# Minibinder variants against a strand of a Flavobacteriales thioesterase

An exposed β-strand poses two chemical problems for a binder: its backbone needs hydrogen-bond partners, and its mixture of polar and nonpolar side chains needs compatible neighbours. The site on this Flavobacteriales thioesterase combined such a strand with a loop bearing aromatic residues.

Target sequence: MAAFQQFSDGTRHVHQLRVRYADTDCMNMVYHGTYAAYLEAARVELLRDAGWVYAELERAGLLLPVVQLNLTYKKPARYDQELSIRTHILAEPTTKLNLRSEVFHGDDLLAIGDVFLVFVDAKSGRPCRPPKGMAEKMRSLGLIAP

Starting binder sequence: SRRLPVRQLDVPPDPDFPESSVPVRLDADGNVTVTLRGPVIRPLPFQFEPIPGGVELNLTFEIAGRRRRLRARLRN

All structures were predicted, and every binding outcome was computed from their interfaces rather than measured.

Initially, the binder's third strand and the residues just beyond it paired with the target backbone from Val66 to Tyr73. Its fourth strand reached the target loop at Tyr31, His32 and Gly33. Each variant was made from, and compared with, the best one so far, called the working design. Mutations always refer to the binder, and the residues they contact belong to the target.

## The paired strand and adjoining loops

The first design carried V32S, at a valine whose backbone bonded to target Tyr73. It was less likely to bind, by the model, and was set aside. No reliable complex emerged; serine may have supported the strand less well than a β-branched residue.

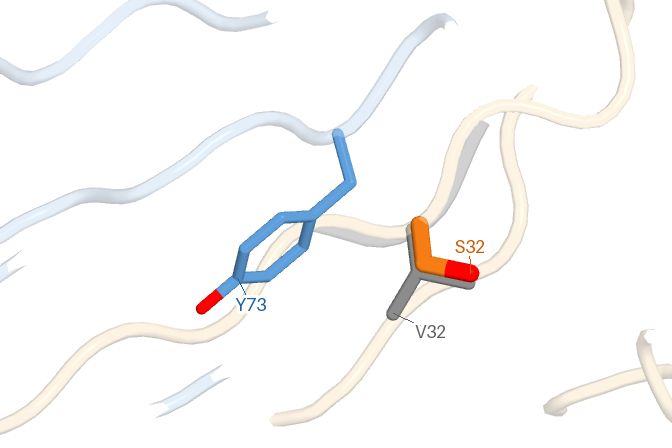
V32S beside target Tyr73, with the old side chain gray, the new one orange and the target blue. Here and below, any dashes link polar atoms that lie close in one sampled model; some don't hold up in repeat predictions, and the text doesn't count them.

V40N/P45A/F46A replaced a valine paired with target Val66, a proline grazing Tyr31 and Gly33, and a phenylalanine lying against His32, Gly33 and Tyr73. The combination was predicted to improve binding and became the working design. Asn40 kept the backbone bond and added contact with target Pro65, while Ala46 packed only against His32 and binder Gln47 lost its contacts with Asp25 and Tyr31. No single mutation could be credited.

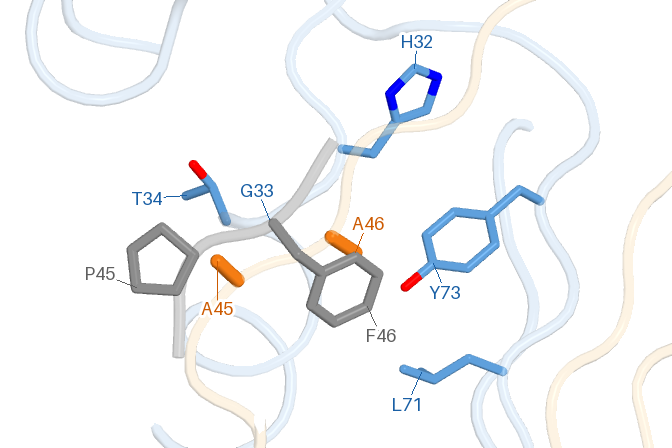
F46A and P45A near target His32, Gly33 and Tyr73.

In T33F/I41Q, the original threonine hydrogen-bonded to target Thr72, and the isoleucine paired with Val66 while resting on Val67 and Gln68. Predicted binding was severely impaired. The binder could not be placed reliably, leaving the aromatic bulk at 33 and the polarity at 41 as possible causes.

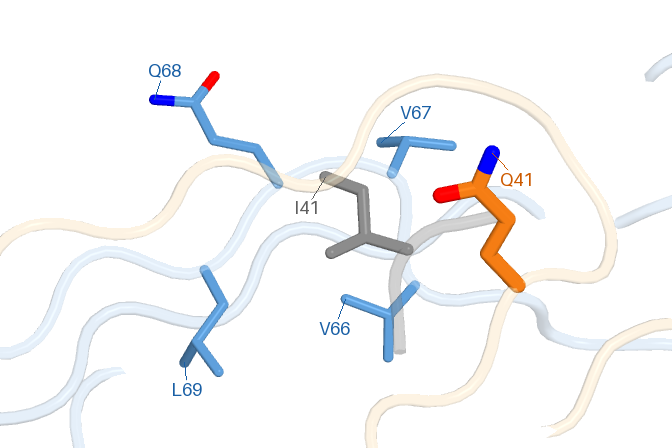
I41Q beside target Val66, Val67, Gln68 and Leu69.

V34F/L36W/R37W altered two residues paired with target Leu71 and Leu69, and an arginine touching Gln68. By the model, this design was far less likely to bind. It had no dependable bound arrangement, perhaps because three large rings crowded the paired strands.

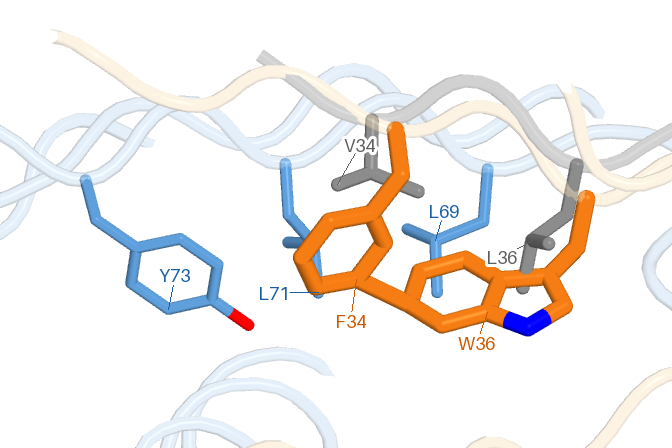
L36W and V34F near target Leu69, Leu71 and Tyr73.

T33V exchanged a hydroxyl for a methyl in the threonine that touched and hydrogen-bonded to target Thr72. The mutation was predicted to improve binding and was carried forward. Val33 still lay against Thr72, while binder Asn31 gained contact with Thr72 and binder Val34 with Tyr73. The hydrogen bond appeared dispensable, and closer packing along the strand may have outweighed it.

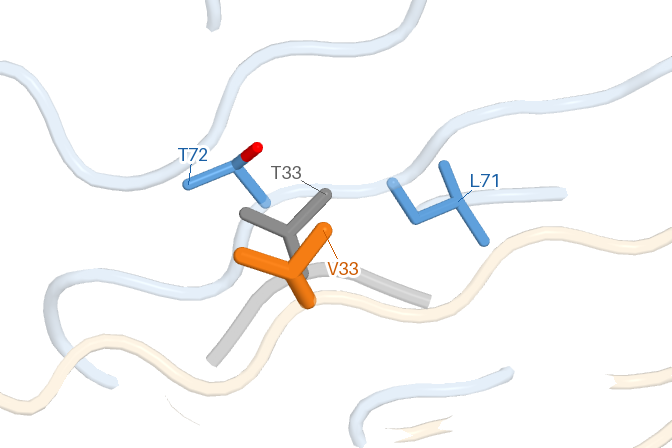
T33V beside target Leu71 and Thr72.

## The binder's fourth strand

A46K/F48L changed an alanine backbone-bonded to target His32 and Gly33, and a phenylalanine resting on His32 and Tyr73. The model made this design less likely to bind. The binder shifted: Lys46 touched Tyr31 and His32 without the backbone bonds, and Leu48 only brushed Tyr31. Losing either those bonds or the aromatic contacts could have contributed.

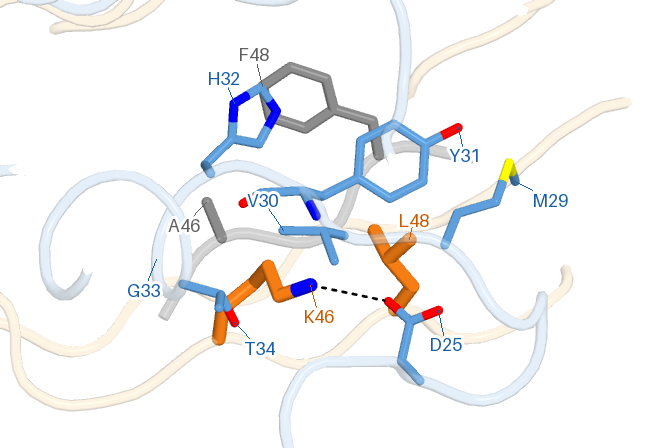
A46K and F48L near target Tyr31, His32 and Gly33.

A46Q replaced the same alanine at target His32 and Gly33. Predicted binding was essentially unchanged, so alanine stayed. In a shifted complex, Gln46 bonded to Gly33 and Tyr73, while binder Phe48 left His32. These and other gains and losses apparently balanced.

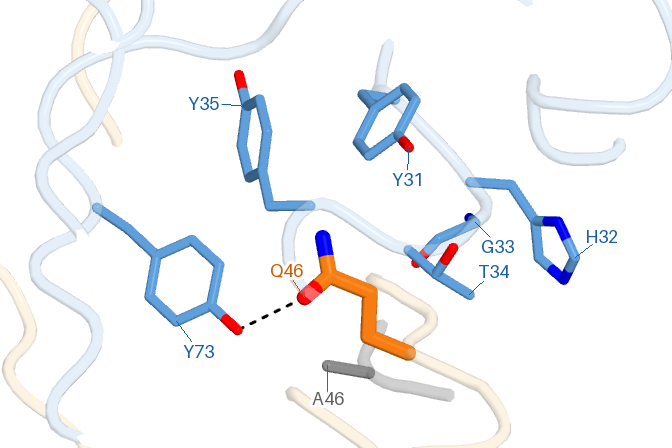
A46Q among target His32, Gly33 and Tyr73.

I41V shortened the side chain covering target Val66, Val67 and Gln68. The design was about as likely to bind, by the model, and was not adopted. Val41 kept the backbone bond and the packing against Val66 and Gln68, and binder Pro43 gained contact with Leu71. A smaller branched hydrocarbon seemed sufficient.

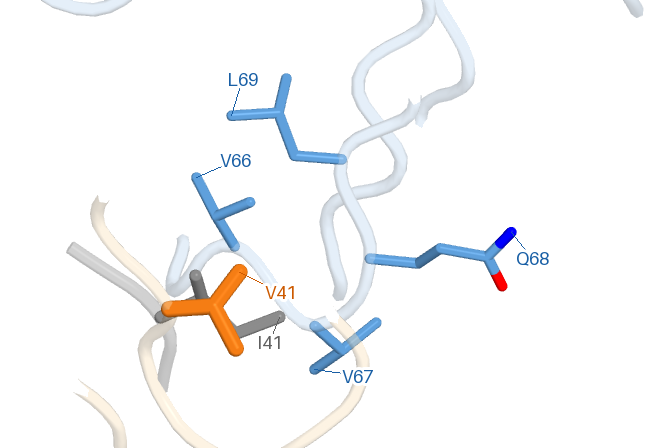
I41V beside target Val66, Val67 and Gln68.

## Along target Pro65 to Lys74

L36K replaced a leucine that met target Leu69 through both backbone bonding and packing. It was predicted to impair binding greatly. No credible complex was obtained, possibly because a charge was poorly accommodated beside that nonpolar side chain.

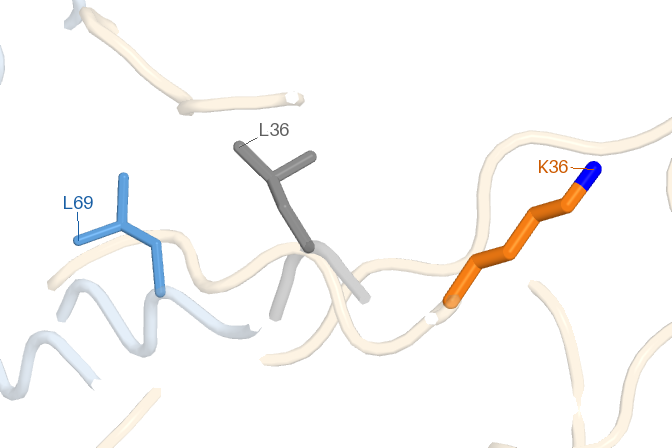
L36K laid onto the earlier design's pose, beside target Leu69.

V32I/V34L/I41T changed two strand-pairing valines that touched target Tyr73, and the isoleucine spanning Val66 to Gln68. Binding became less likely, by the model. Ile32 preserved its contacts, but Leu34 lost Tyr73, Thr41 lost its backbone bond and most contact, and binder Leu36 stopped packing against Leu69. The changes at 34 and 41 were thus the likelier causes, although neither was isolated.

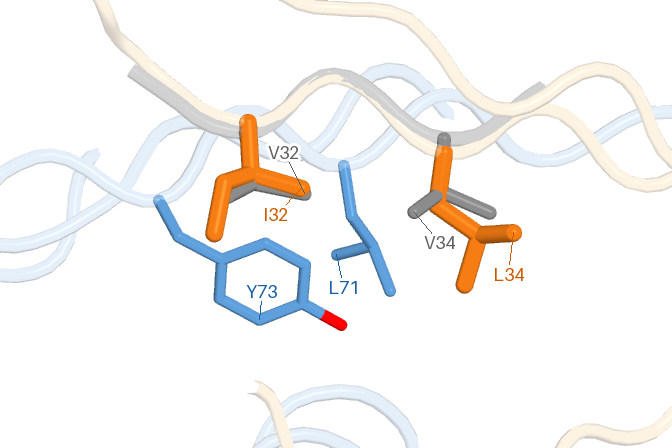
V34L and V32I near target Leu71 and Tyr73.

N40L removed the loop asparagine that touched target Pro65 and paired with Val66. This was predicted to impair binding. Leu40 scarcely reached either residue, and binder Phe48 lost contact with His32. Leucine may have favored a loop shape unsuited to the backbone bond.

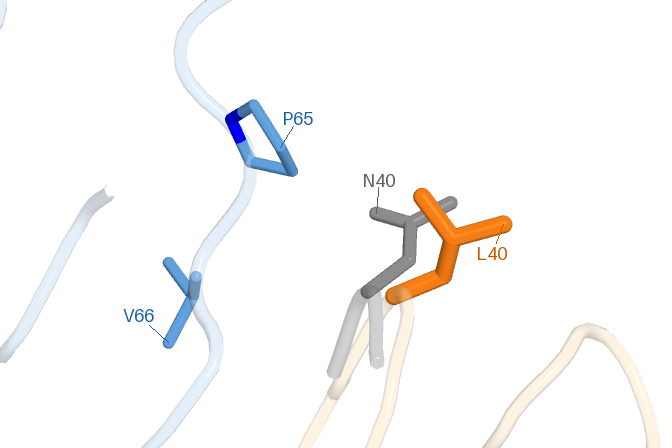
N40L beside target Pro65 and Val66.

L9Q/N31I/L36W involved a leucine without persistent target contact, an asparagine against Thr72 and Lys74, and the leucine on Leu69. The resulting design was less likely to bind, by the model. Trp36 stayed paired and also reached Leu71, but Ile31 made only glancing contacts and binder Val34 lost Tyr73. Tryptophan could apparently fit at 36, though its own effect remained unresolved.

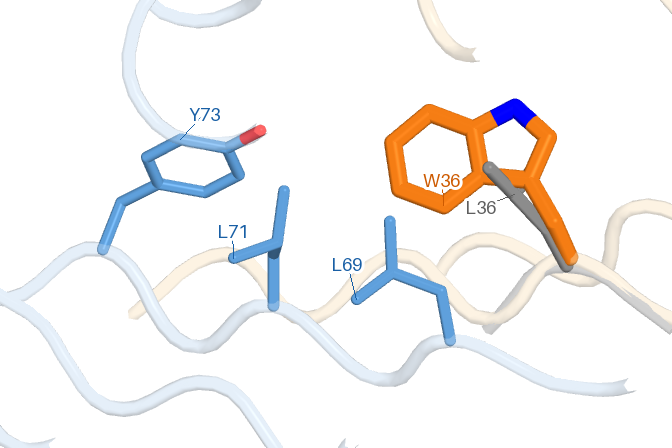
L36W near target Leu69, Leu71 and Tyr73.

V34W/N40I/A46S altered residues backbone-bonded to target Leu71, Val66 and the His32 loop, respectively. A large impairment of binding was predicted. With no trustworthy complex to inspect, crowding by tryptophan near Tyr73 was only one possible explanation.

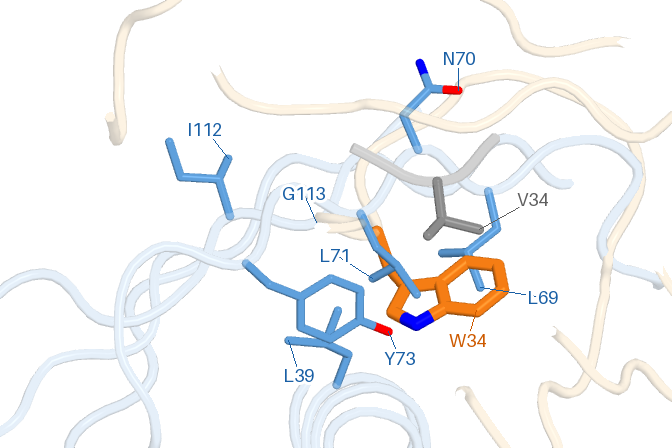
V34W laid onto the earlier design's pose, near target Leu69, Leu71 and Tyr73.

## Outside the contact surface and at its ends

V6L/P23R changed a loop residue and a second-strand residue, neither in lasting contact with the target. This design was far more likely to bind, by the model, and became the working design. Neither new residue engaged the target steadily. Binder Arg37 gained a hydrogen bond to Gln68, while binder Thr35 and Leu36 lost packing against Gln68 and Leu69. These contacts did not explain so large a gain; removing a proline from a strand may have steadied the fold, but the mutations were not tested separately.

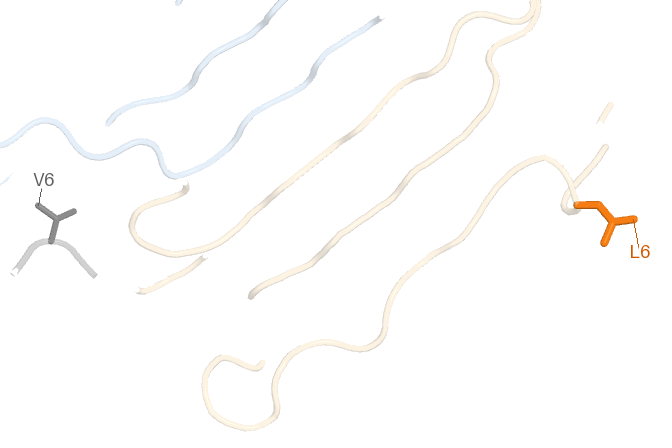
V6L with the old binder laid onto the new pose and no target residue near enough to draw.

N31L/Q47M/F48L replaced the asparagine on target Thr72 and Lys74, a glutamine skimming Tyr31 and His32, and the phenylalanine on Tyr73. It was predicted to impair binding sharply. Yet Leu31 kept both contacts, Met47 reached Asp25, and Leu48 touched Tyr73 and made a backbone hydrogen bond with His32. The contacts offered no clear explanation.

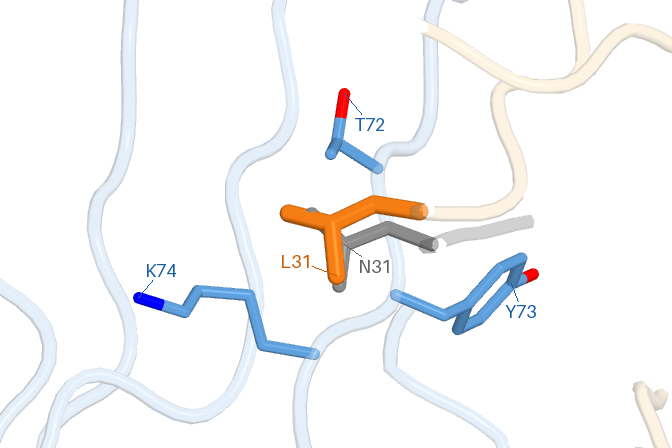
N31L beside target Thr72, Tyr73 and Lys74.

## Around target Gln68, Asn70 and Thr72

V33N/I41W changed the valine on target Thr72 and the isoleucine spanning Val66 to Gln68. By the model, binding was much less likely. Asn33 hydrogen-bonded to Asn70, Thr72 and the Leu71 backbone, and Trp41 touched Val66 and Leu69. However, binder positions 40 and 41 both lost their backbone bonds to Val66, suggesting that the new polar contacts could not compensate for disrupted pairing.

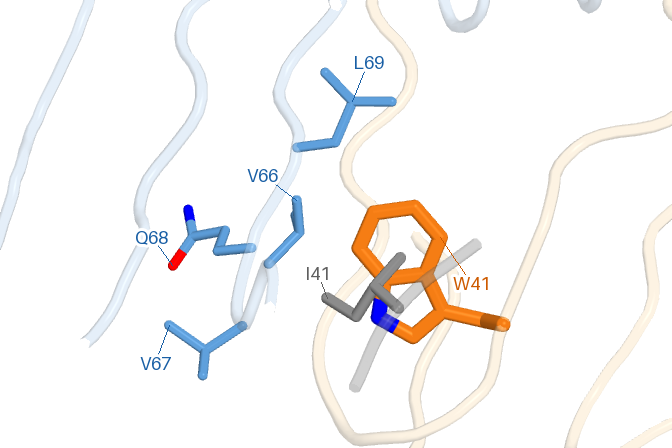
I41W beside target Val66, Val67, Gln68 and Leu69.

V33Y/R37S replaced that valine on target Thr72 and the arginine bonded to Gln68. The pair was predicted to impair binding. Tyr33 still met Thr72 and binder Glu49 gained contact with Met29, but Ser37 hardly reached Gln68. Serine may have been too short, although a cost from tyrosine could not be excluded.

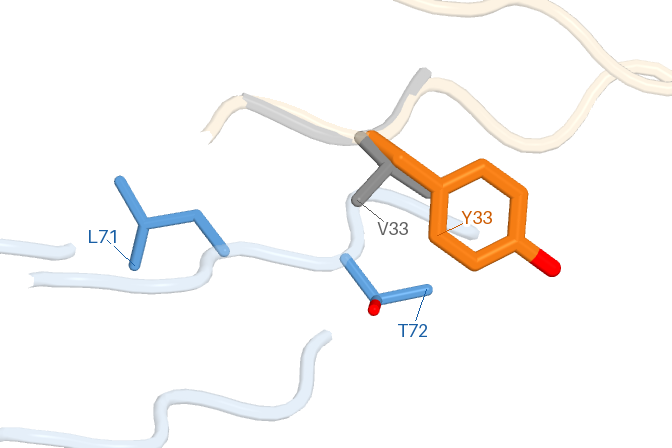
V33Y beside target Leu71 and Thr72.

T35D/N40T/A45F altered a threonine bonded to target Asn70, the asparagine at Pro65 and Val66, and an alanine grazing Gly33. Predicted binding stayed about level, and the working design was retained. Asp35 bonded to Gln68 and Asn70, Thr40 preserved the loop contacts, and Phe45 reached Tyr31. Binder Arg37 lost its bond to Gln68, possibly offsetting these additions.

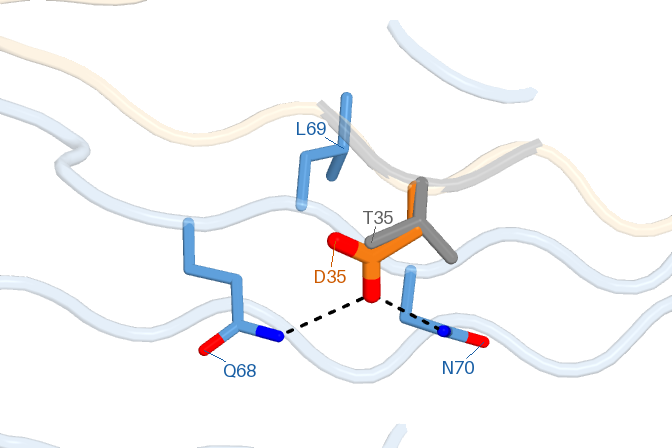
T35D near target Gln68, Leu69 and Asn70.

## The whole interface

The best design of the series carried V6L/P23R/T33V/V40N/P45A/F46A. It had a confidently predicted interface and was far more likely to bind than the starting design, by the model.

Final binder sequence: SRRLPLRQLDVPPDPDFPESSVRVRLDADGNVVVTLRGPNIRPLAAQFEPIPGGVELNLTFEIAGRRRRLRARLRN

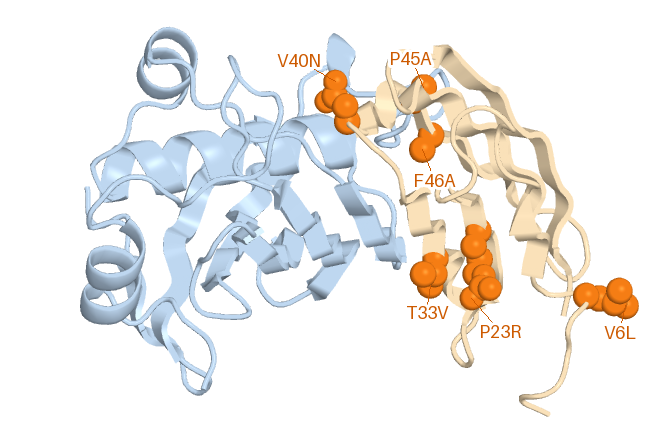
The final complex, with the target pale blue, the binder pale orange and side chains differing from the start as orange spheres.

The predictions favored continuous backbone pairing: binder positions 32, 34, 36 and 38 with target Tyr73, Leu71, Leu69 and Val67, and positions 40 and 41 with Val66. The favored side chains were mostly compact and nonpolar, with valine at 32, 33 and 34, leucine at 36, and isoleucine or valine at 41. Polar residues at 35 and 37 met target Asn70 and Gln68, while asparagine or threonine at 40 maintained contact with Pro65. Near the target's His32 loop, alanine sufficed at 46, and both designs lacking Phe48 fared worse, each with other mutations present. Away from the interface, Leu6 and Arg23 were favored as a pair.

The predictions argued against serine at 32, lysine at 36 and leucine at 40. Less certainly, because the evidence came from combined mutations, they also disfavored larger residues at 34 and polar or bulky ones at 41.